Designing a minibinder against a ferredoxin domain

A phenylalanine on a short strand, next to a cysteine-bearing loop, is the most distinctive residue of the site considered here. It belongs to a (2Fe-2S) ferredoxin domain-containing protein from the Terrabacteria group, the target of a 93-residue minibinder. All structures and binding changes below came from computer prediction, and none was measured.

Target sequence: MVVITVCVGSSCYIKGAHAVAECFQALISLHKLDARVELKGTFCLDRCKDGVAVTVNGQSLARVTPETAKEAFEKHILTEGGVK

Starting binder sequence: SSKEEVLKVAEEIADMIVDIAPEFYKPLSKEEIEEVVKEIFNKLENVVKNGGTPEDLKKVEPPLVVSDEGENEEVAKEIAKKHKDEFKKKIKG

In silico complex, binder last:
């Protein structure tokens, strides 16, 4: 089980956080990963000026934007997460 | 963590729920929004009343409803504000 958390955090990118979460959910569905990948929100309280705070199995990623979300998912969930 | 730190973090999260609810919960019905928002605040209240830490508050997980559809932005905001106001009174009393 791979757990992705998306910070829905304070105000800087509420729409960006929503868009990142939508992208991750769409990719989970596209790759038929609903039983192996879980997508959750958090109250990280971070200042997210450069993107959305995302973790994979508790490990923080470089900040993720809607424009980089697909690449982040492919690298950190599909490849490094071993879900293919 | 002191009680003051826990209450400060709890209030910051409560304000954040008001900010996120329109975007994340607009696809839900009024009744579903009420249930989701109430459950989030009940969990936060339990952490505060049971002597939890700021980190325990951050572990409360808001459900993610990931759809760009839905018309209930203002309903979600109003429900979240009502529960926020009730929550802030409860944790100070």
């Amino acid at each position: 089980m791979v757990v992705i958390t998306v910070c829905v955090g304070s105000s800087c990118y509420i729409k960006g956080a929503h868009a990142v979460a939508e992208c991750f959910q769409a990719l989970i569905s596209l790759h038929k990963l609903d039983a192996r990948v879980e997508l959750k929100g958090t109250f990280c309280l971070d200042r997210c000026k450069d993107g959305v705070a995302v973790t994979v199995n508790g490990q923080s990623l470089a900040r993720v934007t809607p424009e980089t979300a697909k690449e982040a998912f492919e690298k950190h969930i599909l490849t490094e997460g071993g879900v293919k | 963590s002191s009680k003051e730190e826990v209450l400060k973090v709890a209030e910051e999260i409560a304000d954040m729920i008001v900010d996120i609810a329109p975007e994340f919960y607009k696809p839900l019905s009024k009744e579903e929004i009420e249930e989701v928002v109430k459950e989030i605040f009940n969990k936060l209240e339990n952490v505060v009343k049971n002597g939890g830490t700021p980190e325990d508050l951050k572990k409360v997980e808001p459900p993610l409803v990931v759809s760009d559809e839905g018309e209930n932005e203002e309903v979600a905001k109003e429900i979240a504000k009502k529960h926020k106001d009730e929550f802030k009174k409860k944790i100070k009393g």

In the starting design, which was the first baseline, the binder's first helix lay across target V8, I14, H18, F43 and L45. A binder loop ran along the target strand from L39 to F43 and continued toward target A21 and E22. Each mutant was made from the baseline, the best design up to that point, and compared with it. All mutations were in the binder.

The mutant M16→Q/I20→Q/F24→L had far lower predicted affinity. Binder M16 had touched target G9 and L45, I20 had touched V8, and F24 had rested against V8, A17 and H18. The mutant could not be placed reliably on the target, so its contacts were unknown. Making the helix face more polar while shrinking its aromatic residue probably cost hydrophobic packing, although no single mutation could be blamed.

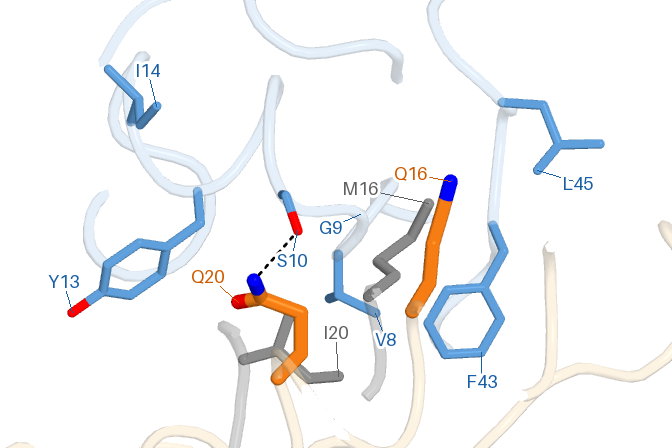
Binder M16→Q and I20→Q near target V8, G9, F43 and L45, with old side chains gray, new ones orange and target residues blue. The close-ups each come from a single predicted structure, whose polar contacts are dashed; the text follows the consensus of the predictions, so the two can differ.

With E23→M/P62→F, predicted affinity increased. In the first helix, methionine kept the glutamate's contacts with target I14 and H18, offering them an uncharged surface. In the loop, phenylalanine kept the proline's contacts with target G41, T42 and F43, reached V8, and formed a backbone hydrogen bond with G41. Proline lacks the amide hydrogen that other residues can donate, so replacing it may have let the loop pair with the strand. Either mutation could have contributed, and the pair entered the baseline.

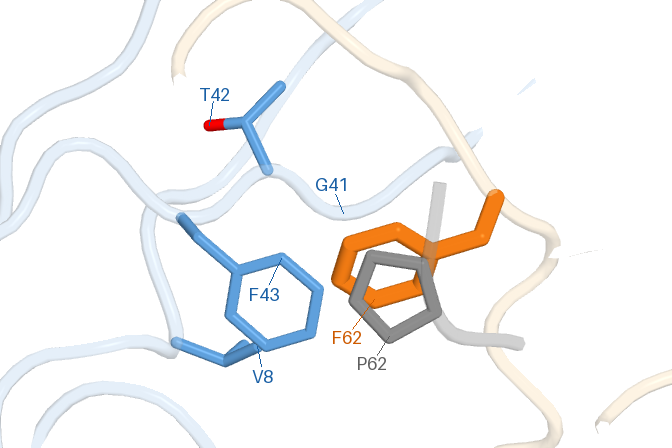
Binder P62→F with target V8, G41, T42 and F43.

I17→V/D19→N/I20→F left predicted affinity essentially unchanged. On the binder helix, V17 still met target F43, N19 only grazed the target, and F20 touched V8, I14 and F43 just as isoleucine had. This face seemed to accept hydrophobic residues of different sizes.

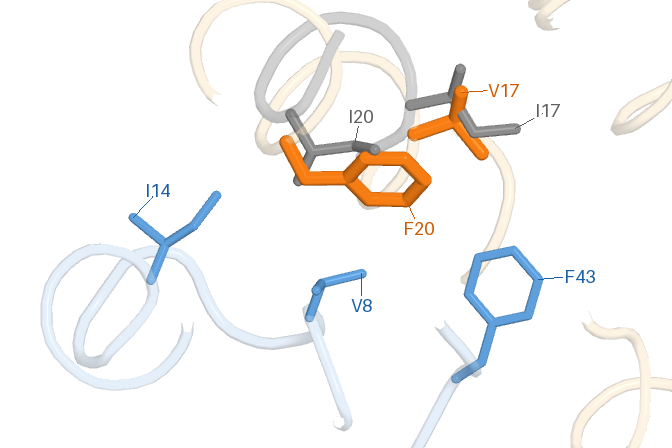
Binder I20→F and I17→V with target V8, I14 and F43.

E61→K was computed to be neutral. This loop residue lay against target T5 and K40, and lysine kept those contacts while extending to V3. Reversing the charge beside K40 carried no evident penalty, which suggested that electrostatic attraction mattered little here.

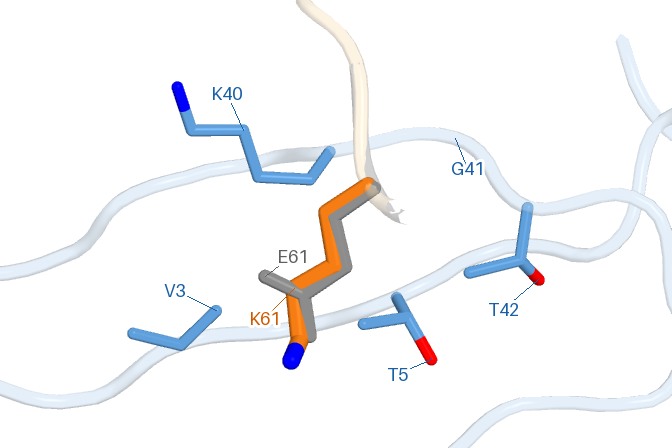
Binder E61→K with target V3, T5 and K40.

The mutant I20→L was predicted to bind about as tightly as the baseline. Leucine retained target F43 but lost V8 and I14, while binder I40 gained contact with F43 and binder V66 with Q25. These small adjustments may have offset the loss.

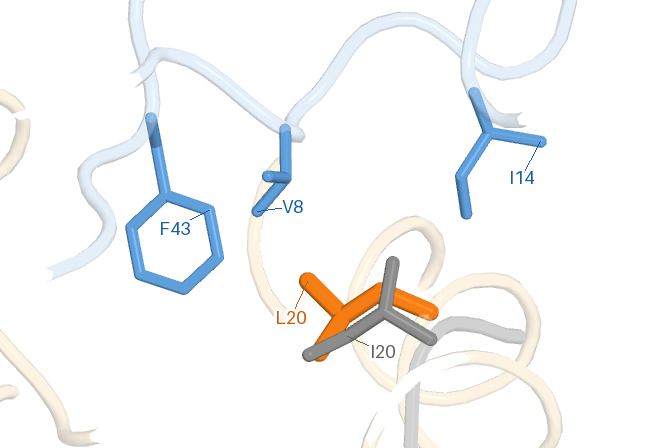
Binder I20→L with target V8, I14 and F43.

For F24→S, predicted affinity was lower. The phenylalanine ring had spanned target V8 and H18, whereas serine barely reached H18. A small polar side chain presumably left this surface uncovered, pointing to a need for nonpolar bulk at position 24.

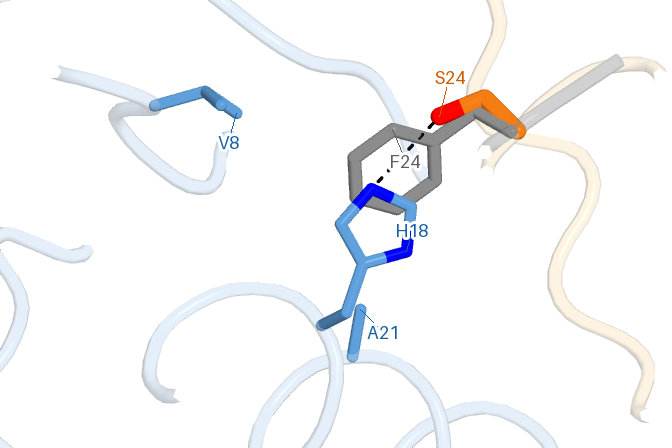
Binder F24→S with target V8, H18 and A21.

E12→D/F24→R/F62→L was predicted to bind far more weakly. In the helix, the shorter D12 lost target L45, and R24 only brushed V8, Y13 and H18. Neighboring binder residues also lost contacts, I20 with I14 and M23 with H18. In the loop, L62 preserved the phenylalanine's packing and backbone hydrogen bond. The likeliest cause was therefore arginine, which is large but charged and a poor partner for a valine.

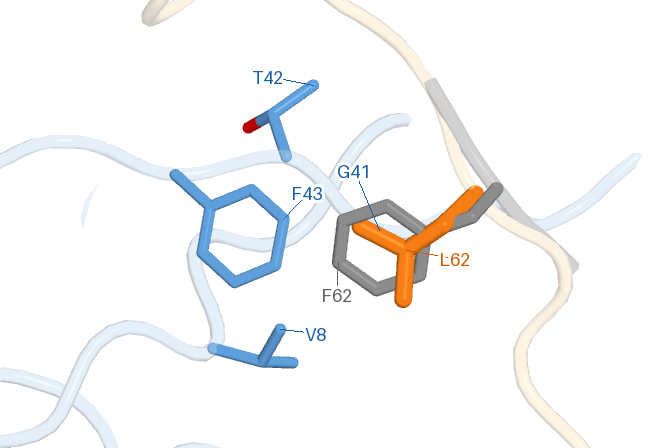
Binder F62→L with target V8, G41, T42 and F43.

Predicted affinity held steady with K58→A/G93→S. Alanine, in the binder's third helix, still touched target C44 and L45, so the long lysine side chain appeared dispensable. Position 93, at the C-terminus, made no lasting contact in either form.

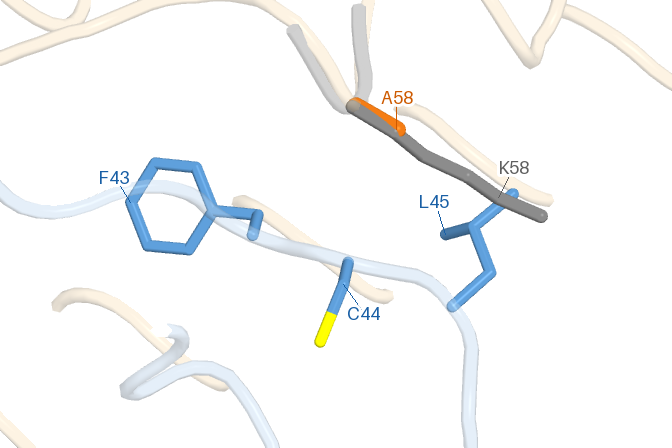
Binder K58→A with target F43, C44 and L45.

I13→Y/L64→H was computed to be strongly unfavorable. Tyrosine in the helix retained the contacts with target F43 and L45. In the loop, however, leucine had packed against V8, K40 and G41, and histidine made only glancing contact with Q25 and L39. The more polar ring seemed a poor fit there, but tyrosine could also have crowded its neighbors, since binder M16 lost F43 and K58 lost L45.

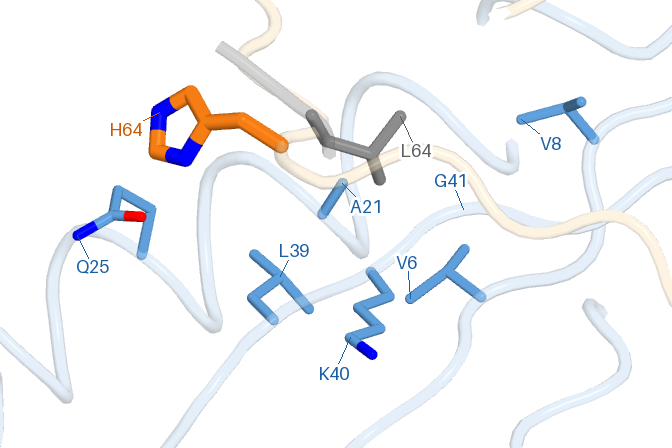
Binder L64→H with target V8, Q25, L39, K40 and G41.

E12→D/F62→L/D68→R produced no appreciable change in predicted affinity. Binder D12 again lost target L45, and L62 again preserved its contacts. At loop position 68, arginine replaced a like-charge encounter with target E22 by a salt bridge. Unless that bridge masked a loss, E12→D and F62→L were tolerated, which strengthened the case against F24→R in the earlier mutant.

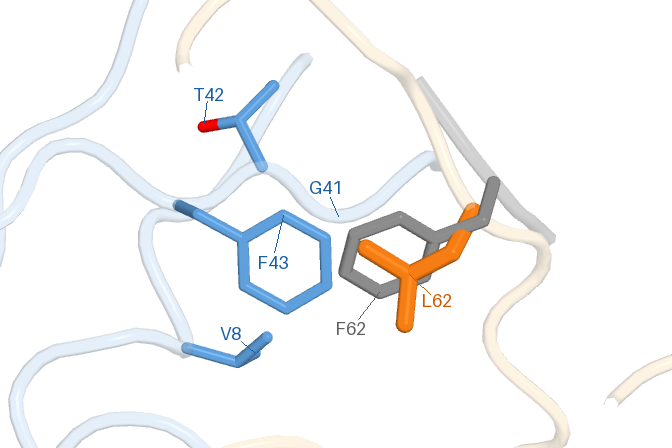
Binder F62→L with target V8, G41, T42 and F43.

The mutant M16→H/F62→Q/D68→R matched the baseline in predicted affinity. Binder H16 gave up target F43 but formed hydrogen bonds with G9 and S11. Q62 lost V8 and T42 yet kept the backbone bond to G41, and R68 again paired with E22. New polar interactions may have balanced the lost packing.

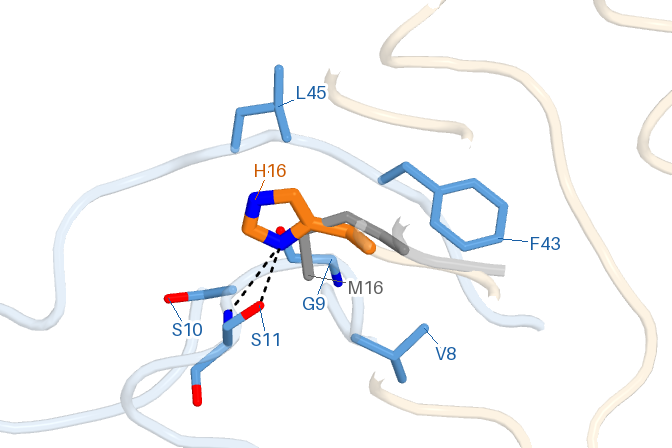
Binder M16→H with target G9, S10, S11, F43 and L45.

With E12→R/D68→H, predicted affinity stayed level. Binder R12 scarcely touched target L45, where glutamate had packed, and H68 formed a hydrogen bond with E22. As with arginine at 68, a more complementary partner for E22 brought no net computed gain.

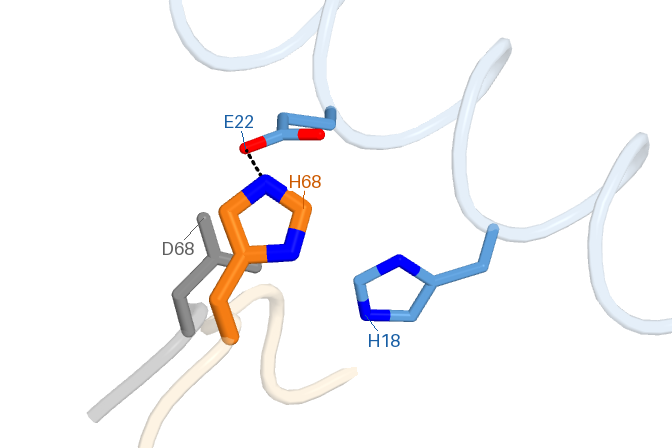
Binder D68→H with target H18 and E22.

E12→Q/D68→E was computed to have little effect. Binder Q12 only skimmed target L45, and E68 kept a negative charge near E22. Both positions seemed to be permissive edges of the interface.

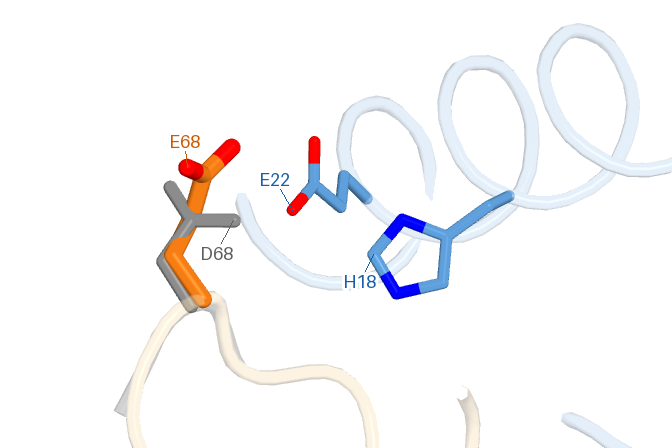
Binder D68→E with target H18 and E22.

K58→Q/V66→A/D68→N was predicted to bind more tightly. Binder Q58 kept target L45 but lost C44, the smaller A66 in the loop still met A21 and E22, and N68 hydrogen-bonded to E22. Elsewhere, binder V9 gained L45 and binder I40 and V60 gained F43, while I13 lost L45 and M16 lost F43. Since earlier mutants that removed the charge conflict at 68 had shown no gain, a subtle reseating of the binder may have mattered. The contributions could not be separated, and all three mutations joined the baseline.

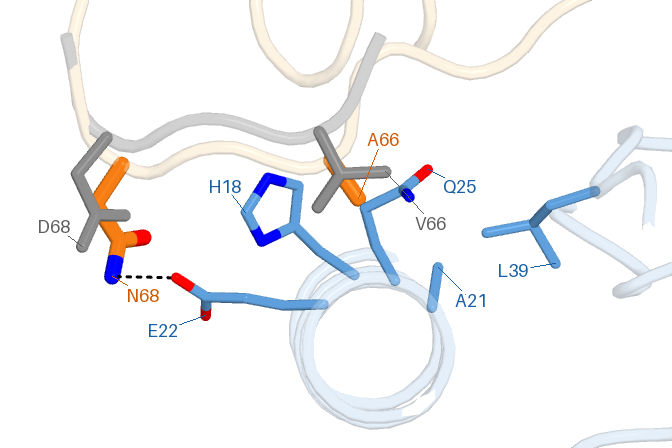
Binder V66→A and D68→N with target A21, E22 and Q25.

Predicted affinity decreased with E61→R. Arginine kept target K40 and added T5, but binder I20 and V60 both lost F43. Repulsion from K40 was an incomplete explanation, because lysine had been tolerated here in the previous baseline. The bulkier guanidinium group, or the changed background, may have shifted the loop.

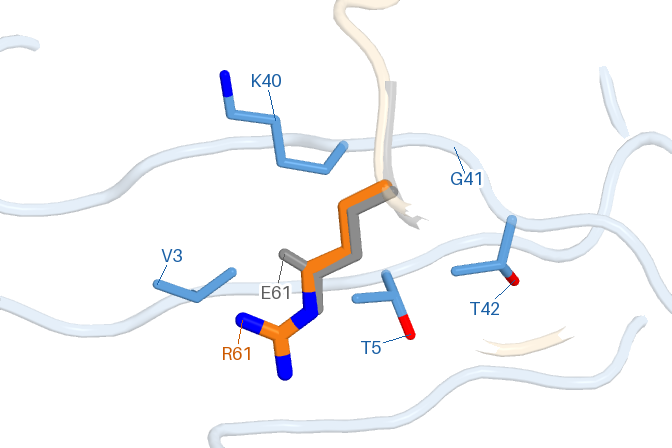
Binder E61→R with target T5 and K40.

The mutant T53→S/E61→R had lower predicted affinity. Position 53, in a binder loop, had no stable target contact before or after. R61 again lay against target T5 and K40, and binder V60 again lost F43, repeating the pattern seen with arginine alone.

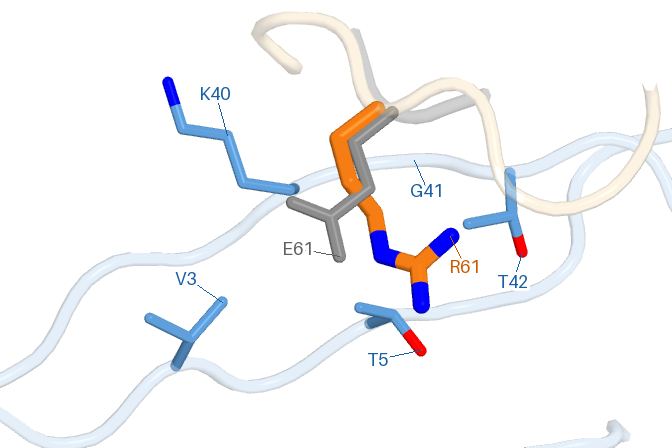
Binder E61→R with target T5 and K40.

T53→S by itself left predicted affinity where it was. Neither threonine nor serine engaged the target, which supported assigning the preceding decrease to E61→R.

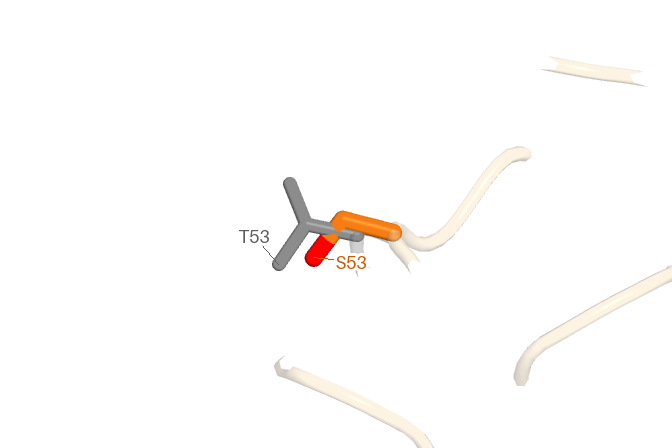
Binder T53→S, with no target residue close enough to be drawn.

For F62→Y, predicted affinity was higher. Tyrosine lost target V8 but kept the packing on G41, T42 and F43 and the backbone bond to G41, and it added a hydrogen bond to the backbone of T42. Binder Q58 also formed a backbone hydrogen bond with F43, and L64 reached V6. The added hydroxyl was the only chemical difference, and it plausibly helped settle the loop along the strand. This mutation was kept.

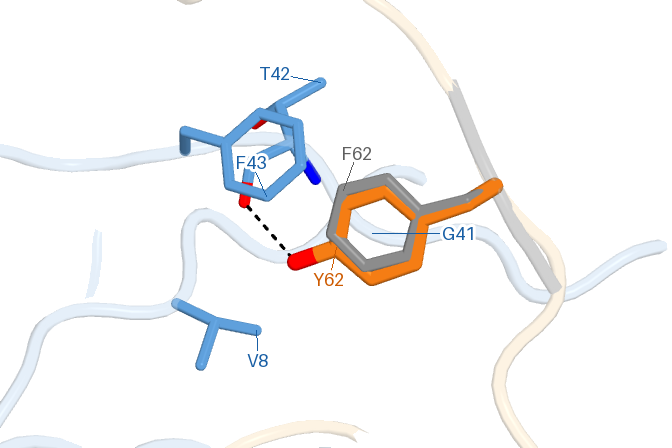
Binder F62→Y with target V8, G41, T42 and F43.

The best design thus carried E23→M/K58→Q/P62→Y/V66→A/D68→N. It had a confidently modelled interface and far higher predicted affinity than the starting design.

Final binder sequence: SSKEEVLKVAEEIADMIVDIAPMFYKPLSKEEIEEVVKEIFNKLENVVKNGGTPEDLQKVEYPLVASNEGENEEVAKEIAKKHKDEFKKKIKG

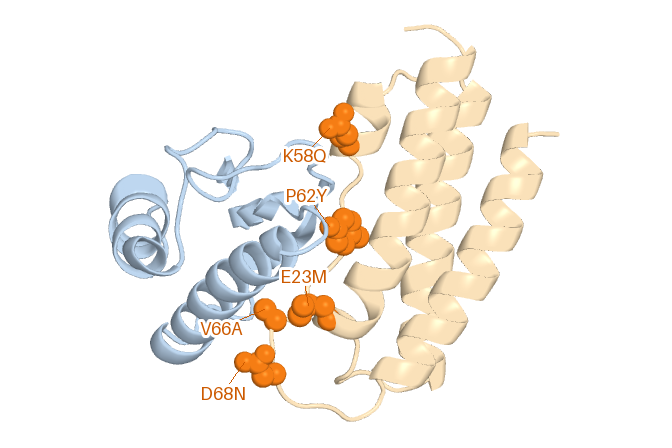
The final complex, with the target pale blue, the binder pale orange and side chains that differ from the start as orange spheres.

For this target, the predictions favored a hydrophobic helix face beside a loop paired with the target strand. Binder I13, M16, I17 and I20 gathered around target F43, with some latitude in size at 17 and 20, while M23 and F24 covered I14 and H18. Position 24, which also met V8, appeared to need a large nonpolar side chain. In the loop, tyrosine was preferred at 62, where it combined packing with hydrogen bonds to the target backbone, and leucine suited 64. Q58, A66 and N68 were favored as a set, whereas positions 12 and 53 tolerated change. The predictions argued against serine at 24 and arginine at 61 and, less directly, against arginine at 24, glutamine at both 16 and 20, and tyrosine at 13 combined with histidine at 64.